Target, a GPP34 family phosphoprotein from Eubacteriales (possibly a single domain): MNRKSIAQEYYILATNENGYMPVMHQDESIAGIVAAGIMDLKLNGVITMENKKITVIKDIPNELSHIESLYTYLKQKSRTMNQLMNYYMLSIGSSMKKLTAELGESLLHDEMATKGYNGIVI

Starting binder, a 66-residue minibinder: MRRRRRRRRRRRARLARLSRELEELLGLIDFILSFFDKKLGFSRERTVKVAKALREALKSQFLRRQ

Modelled complex:
């Protein structure tokens, strides 16, 4: 059974709320993508969160390749939640655009992207 | 008889583990949302909508695990 990640489910819910993507144009909704990605990494044992630091302790599994850029950023060194959110919300290098594109592309290749409801959004 | 007791114990242990994982991640959502409010200055109304979506996505994960 091909199980969707928390990040994938969140992205779908945020996209479908109004028949287009008004949530993706708000800082709060975009930051929610990062939050969902952290939850996926925590659930799968990829990170620990101790002493206010997020630390990668295990390789990212293939089924989470759609948040690879988040994993790569966290793997470089232990980071606080503040450092993580500032990186994505203030990044000139378009890191947030890369993360959302990874998610969007993964869903286009899933069976959920081939159903008619994606035609409403895209 | 002994097989029934072991099967019950394993099911209870599995359900307890899943419940603890869910509670930990719900607590993580609350922590992150507090960060949204206190450090990023995000709108409370929009943050509530994000929280609802995160919780729904999380619960879908655990429903599908069963």
């Amino acid at each position: 059974m091909n199980r969707k990640s928390i990040a994938q489910e969140y992205y779908i819910l945020a996209t479908n709320e109004n028949g287009y993507m008004p949530v993706m144009h708000q800082d709060e909704s975009i930051a929610g993508i990062v939050a969902a990605g952290i939850m996926d990494l925590k659930l799968n044992g990829v990170i620990t969160m101790e002493n206010k630091k997020i630390t990668v302790i295990k390789d990212i599994p293939n089924e989470l390749s759609h948040i690879e850029s988040l994993y790569t950023y966290l793997k470089q060194k232990s980071r606080t939640m503040n450092q993580l959110m500032n990186y994505y919300m203030l990044s000139i290098g378009s890191s947030m655009k890369k993360l959302t594109a990874e998610l969007g592309e993964s869903l286009l290749h899933d069976e959920m992207a081939t159903k008619g409801y994606n035609g409403i959004v895209i | 008889m002994r097989r029934r007791r072991r099967r019950r114990r394993r099911r209870r242990a599995r359900l307890a583990r899943l419940s603890r994982e869910l509670e930990e991640l719900l607590g993580l959502i609350d922590f992150i949302l507090s960060f949204f409010d206190k450090k990023l200055g995000f709108s409370r109304e929009r943050t509530v909508k994000v929280a609802k979506a995160l919780r729904e996505a999380l619960k879908s994960q655990f429903l599908r695990r069963q």

The site is largely helical. The binder's first helix lies against target M39, L43, M81 and M85, its connecting loop meets target E28 and A31, and its second helix runs past target Y10, E9 and I6. All structures and binding outcomes here are computed, not measured.

## Candidate 1

After I to F at position 32, A to D at 53 and Q to F at 61, predicted affinity increases over the starting design. Binder F32 keeps target A35 and M81 and adds I38 and M39. Binder F61 trades a backbone hydrogen bond for packing against target K4, while D53 loses target L13. Broader nonpolar contact plausibly explains the gain, and all three substitutions are carried forward.

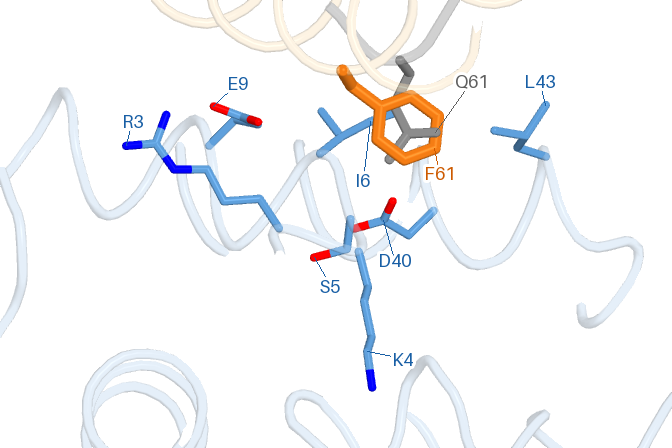
Q to F at position 61 near target K4, S5, I6 and L43, with the old side chain gray, the new orange and target residues blue. In every panel, a dashed line is a polar contact in that particular model; the text goes by what most predictions agree on, which may be fewer bonds.

## Candidate 2

With L to Y at position 40, F to D at 42 and D to F at 53, the modelled complex is much less stable than with the best design so far. Binder F53 gains target L13 and A14, but Y40 loses target M85, and D42 gives up the ring's contacts with target D27, E28, A31 and M89. A carboxylate probably suits that acidic neighborhood poorly.

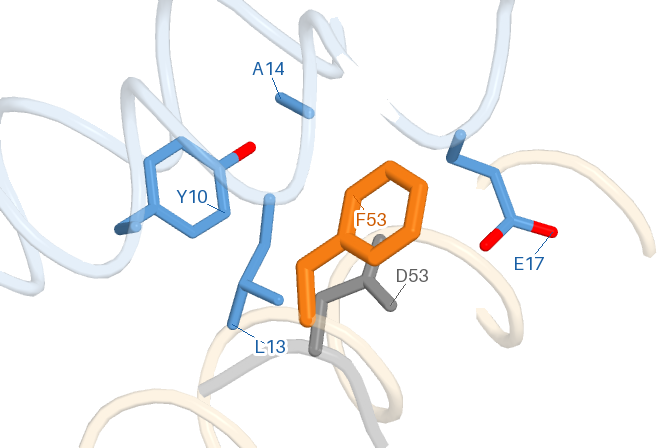
D to F at position 53, with target Y10, L13 and A14.

## Candidate 3

The variant with L to I at position 25, L to T at 28, E to G at 56 and R to L at 64 is predicted to bind far worse. Binder I25 keeps its partners, but the shorter T28 loses target M39, and L64 cannot form the salt bridge to target E9. Glycine may also weaken the second helix.

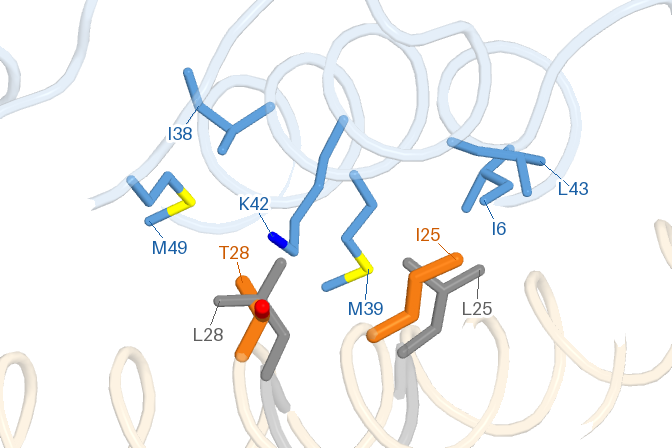
L to I at position 25 and L to T at 28, with target M39, L43 and M49.

## Candidate 4

With F to A at position 31, V to I at 50, F to V at 61 and R to A at 64, predicted recognition about equals that of the best design so far, which is retained. Binder A31 scarcely reaches target M81, V61 loses target K4 and L43, and A64 loses the bridge to target E9. These contacts seem dispensable here, perhaps offset by a new hydrogen bond from binder S60 to that glutamate.

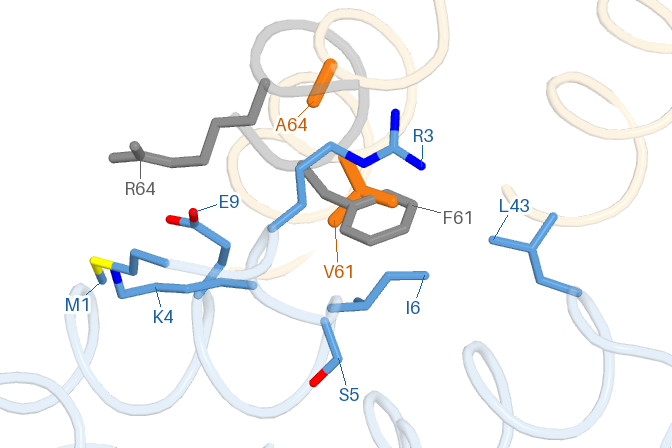
F to V at position 61 and R to A at 64, with target R3, I6 and E9.

## Candidate 5

Following R to P at position 7, E to D at 21, V to I at 50 and D to I at 53, predicted affinity increases. Binder I53 covers target Y10, L13 and A14, a nonpolar patch where aspartate reached only Y10. Binder D21 and I50 keep their partners, and P7 has no steady contact. No substitution is isolated, and all four enter the best design so far.

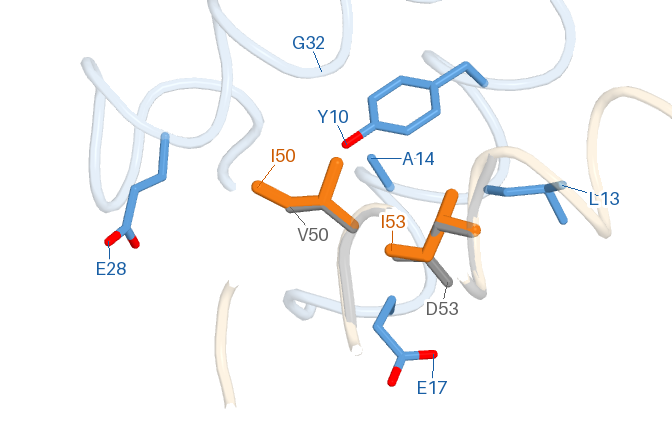
D to I at position 53 and V to I at 50, with target Y10, L13, A14 and E28.

## Candidate 6

Should the binder acquire L to M at position 25, F to I at 32, L to I at 54 and A to G at 57, the complex is expected to be far less stable. No reliable binding geometry emerges, so the cause is uncertain. The replaced residues covered much of the site, including target Y10, A35, M39 and L43.

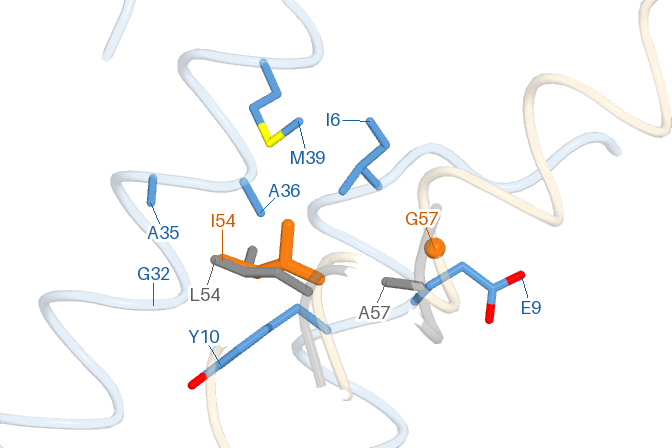
L to I at position 54 and A to G at 57, with target E9, Y10, A35 and A36.

## Candidate 7

The variant with E to F at position 56, S to K at 60 and F to R at 61 is predicted to bind worse. Binder F56 gains target L13, and K60 replaces a hydrogen bond to target E9 with a salt bridge. However, binder R61 loses target K4 and L43 and brings positive charge near target R3, which may outweigh those gains.

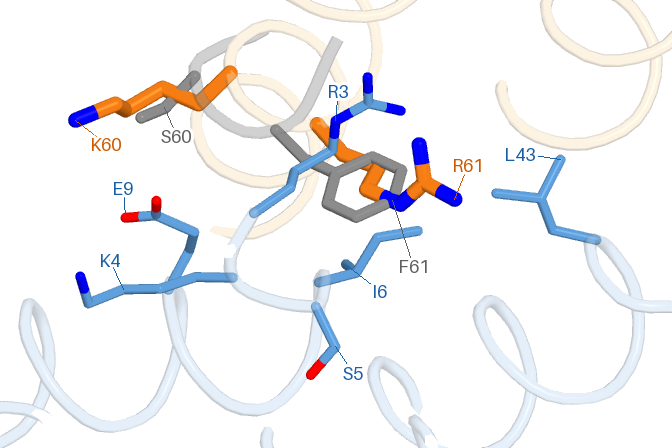
F to R at position 61 and S to K at 60, with target R3, I6 and E9.

## Candidate 8

With E to M at position 24, L to K at 25, F to K at 42 and R to H at 46, computed recognition is much poorer, and the binder's placement is uncertain. The old residues supplied salt bridges to target K42 and E28 and packed against target A31, M39, L43 and M89. Putting lysines against those nonpolar groups is probably costly.

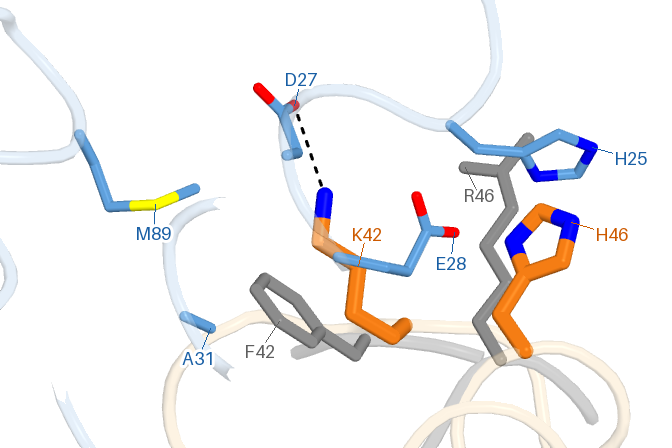
F to K at position 42 and R to H at 46, with target E28, A31 and M89.

## Candidate 9

After F to H at position 32, I to M at 50 and R to K at 64, predicted affinity falls steeply, with no dependable model of the complex. Binder F32 lay among target A35, I38, M39, M81 and M85. A polar imidazole is likely a poor match for such surroundings, although it is not tested alone.

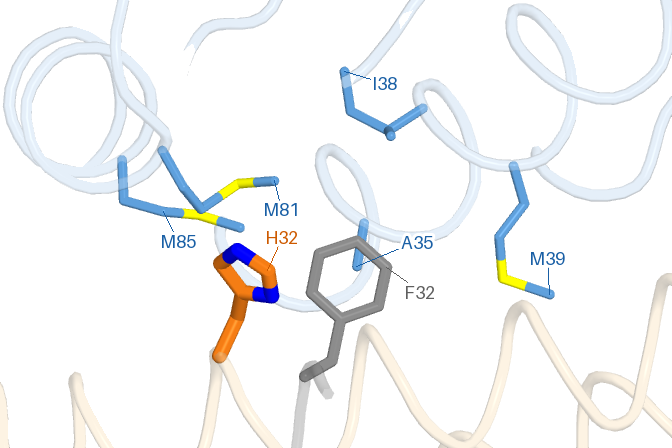
F to H at position 32, overlaid on the earlier design's pose, with target A35, I38, M39, M81 and M85.

## Candidate 10

Given F to I at positions 32 and 36 and L to M at 54, the modelled complex is much less stable. Of the rings' contacts, binder I32 keeps only target A35, and I36 only target A31. Binder M54 adds target G32 and M39, but apparently cannot compensate. Hydrophobicity seems insufficient without the reach to cover the target's methionines.

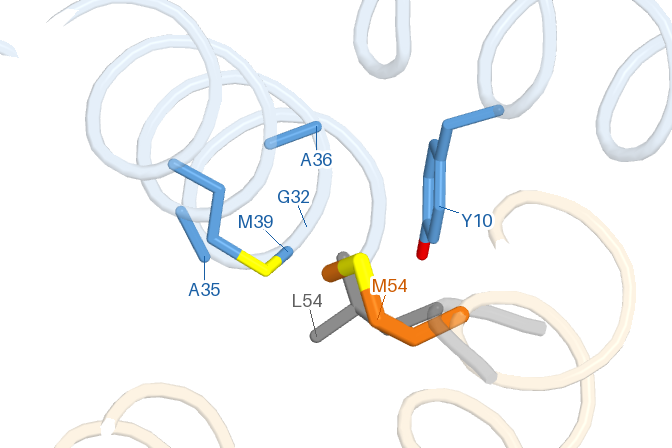
L to M at position 54, with target Y10, G32, A35, A36 and M39.

## Candidate 11

The variant with K to R at position 49, S to A at 60 and R to A at 64 is predicted to bind about as well, and is not adopted. Binder R49 leaves target E17 and N18 to pair with E28. The alanines give up a hydrogen bond and a salt bridge to target E9, suggesting that these contribute little, or that removing repulsion from target R3 compensates.

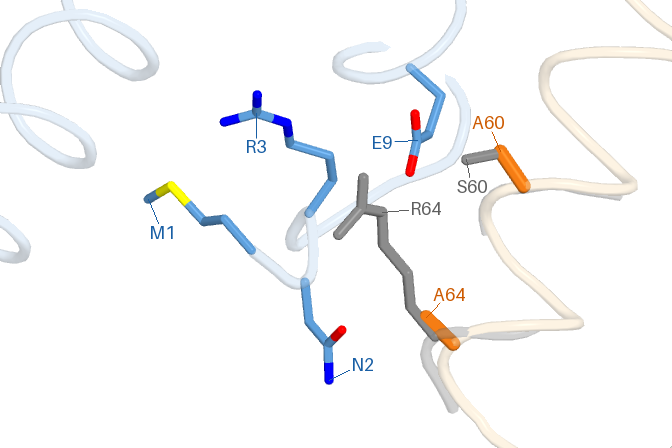
R to A at position 64 and S to A at 60, with target N2, R3 and E9.

## Candidate 12

With I to T at position 50, L to W at 58, S to A at 60 and R to Y at 64, predicted recognition is far poorer. Binder T50 only grazes target E28, while W58 adds target I6 to M39. Polar bonds to target E9 vanish, but that was tolerated in candidate 11. Lost packing at 50 or crowding at 58 is a likelier cause.

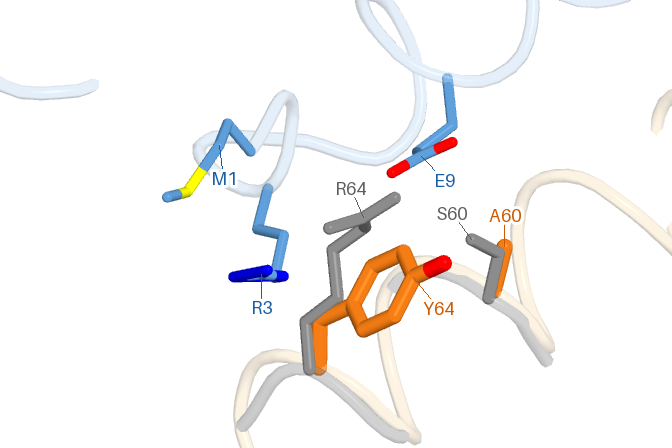
R to Y at position 64 and S to A at 60, with target R3 and E9.

## Candidate 13

Following I to Y at position 29, F to S at 35, S to R at 60 and F to T at 61, computed affinity drops sharply. Binder S35 loses target M81, N82 and M85, Y29 hardly meets target M39, and T61 keeps only target I6. A new salt bridge from binder R60 to target E9 seems unable to replace so much packing.

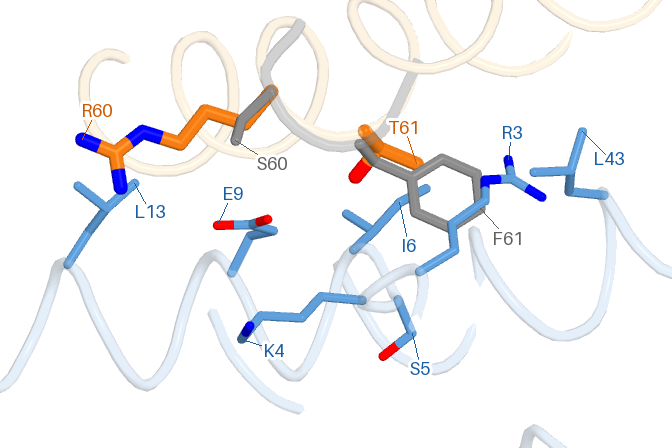
F to T at position 61 and S to R at 60, with target I6, E9 and L13.

## Candidate 14

If the binder takes I to D at position 53, S to A at 60, F to M at 62 and R to A at 64, the complex is expected to be about as stable, and the best design so far stands. Binder D53 loses target L13 and A14, polar bonds to target E9 disappear, and position 62 had little contact to lose. This cautions against crediting I53 alone for candidate 5.

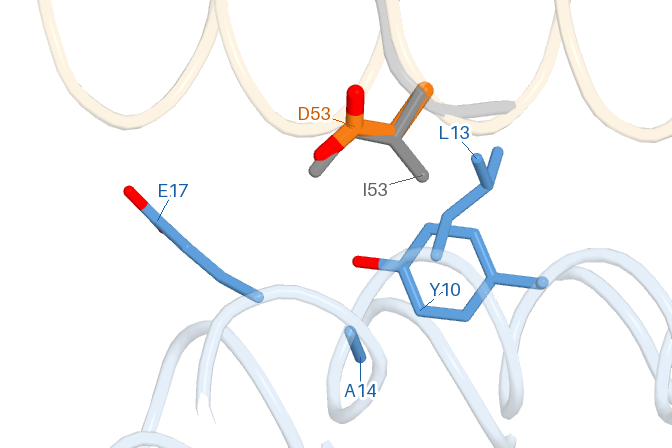
I to D at position 53, with target Y10, L13 and A14.

## Candidate 15

The variant with S to A at position 19, F to V at 31 and R to Q at 46 is predicted to bind about as well, and is not kept. Binder position 19 has no steady contact, and V31 merely brushes target M81. Binder Q46 replaces the salt bridge to target E28 with a hydrogen bond, so a neutral donor appears adequate.

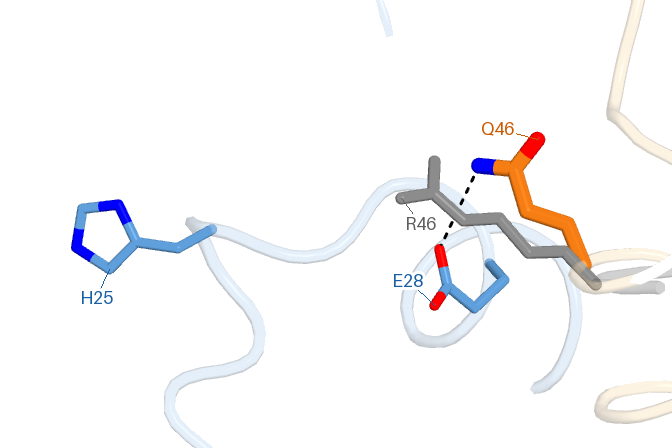
R to Q at position 46, with target H25 and E28.

## Candidate 16

With F to W at position 35, F to S at 36, L to I at 40 and I to L at 50, modelled recognition is poorer. Binder W35 hydrogen-bonds to target N82, and L50 adds target Y10 and S29. Yet binder S36 and I40 lose steady contact, and F32 slips from target A35, I38 and M81, suggesting that these neighbors pack as a unit.

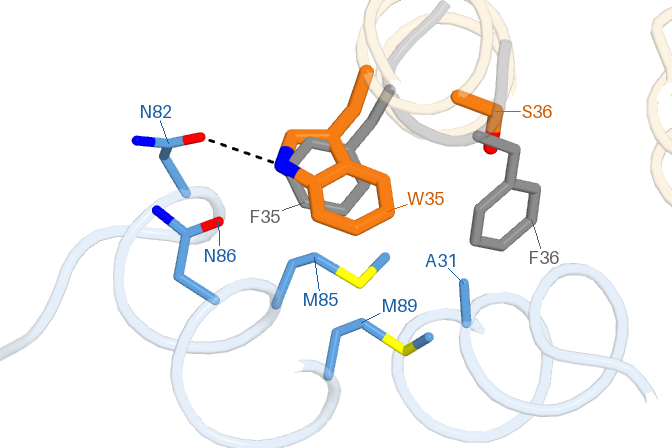
F to W at position 35 and F to S at 36, with the old binder overlaid on the new pose near target A31, N82, M85 and M89.

## Candidate 17

After F to A at position 31, F to W at 42, R to E at 46 and R to Q at 64, predicted affinity decreases greatly. Binder W42 keeps the old ring's partners. Losing target M81 at position 31 and the target E9 bridge at 64 was tolerated in candidate 4. Suspicion falls on binder E46, which turns attraction to target E28 into repulsion.

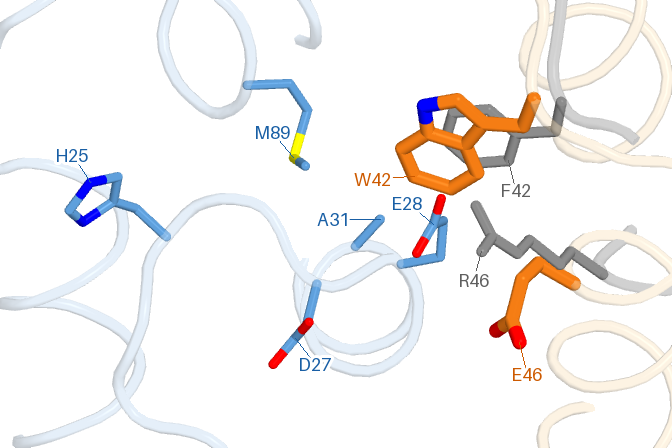
F to W at position 42 and R to E at 46, with target E28, A31 and M89.

## Candidate 18

Assuming I to W at position 53, A to M at 57 and R to H at 64, the computed complex is far less stable. Binder W53 gains no partners, M57 exchanges target Y10 for L13, and H64 loses target E9. Because binder L28 also loses target M39, the added bulk may be displacing the helices.

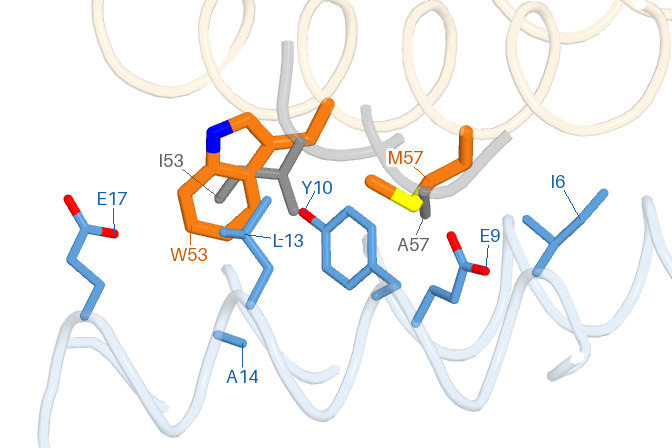
I to W at position 53 and A to M at 57, with target E9, Y10, L13 and A14.

## Candidate 19

The variant with F to V at position 35, F to V at 61 and R to W at 65 is predicted to bind worse. Binder W65 packs against target R3 and L43, V61 loses target K4 and L43, and V35 loses target N82 and M85. Since V61 was tolerated in candidate 4, the missing ring at 35 is the likelier cause.

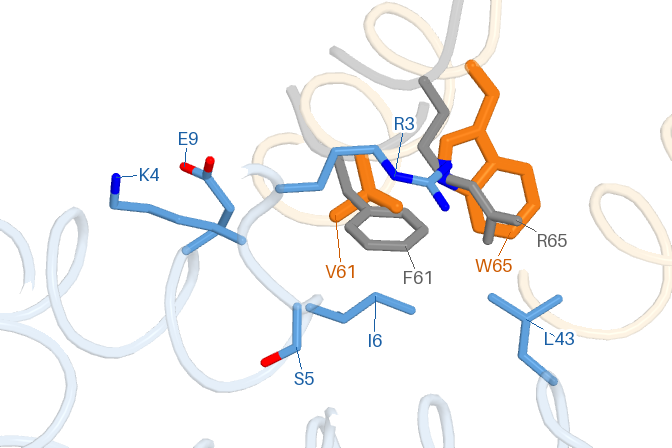
F to V at position 61 and R to W at 65, with target R3, I6 and L43.

## The resulting design

The best design overall is candidate 5, which includes the substitutions of candidate 1 and is predicted to bind far better than the start, with a confidently modelled interface: MRRRRRPRRRRRARLARLSRDLEELLGLIDFFLSFFDKKLGFSRERTVKIAKILREALKSFFLRRQ

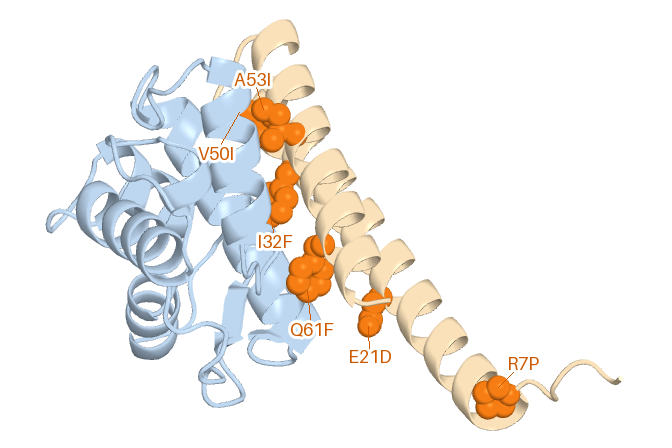
The final complex, with the target pale blue, the binder pale orange and side chains that differ from the start as orange spheres.

## What the target asks of a binder

The predictions favor broad nonpolar coverage of the target's methionine-rich surface, although every inference rests on grouped substitutions. Phenylalanines at binder positions 32, 35, 36 and 42, with L40, cover target A31, A35, M39, M81, M85 and M89. Binder L25, L28, I29 and L58 surround target M39, while L54 and a small A57 fit against target Y10.

Binder position 46 favors arginine or glutamine opposite target E28, and position 61 a nonpolar side chain, phenylalanine or valine, against target I6. Positions 31, 53, 60 and 64 allow some variation, and salt bridges to target E9 appear optional.

The predictions discourage shrinking the central aromatic residues or making them polar, placing acids near target E28, putting positive charge at binder position 61, and adding bulk at 57 or 58.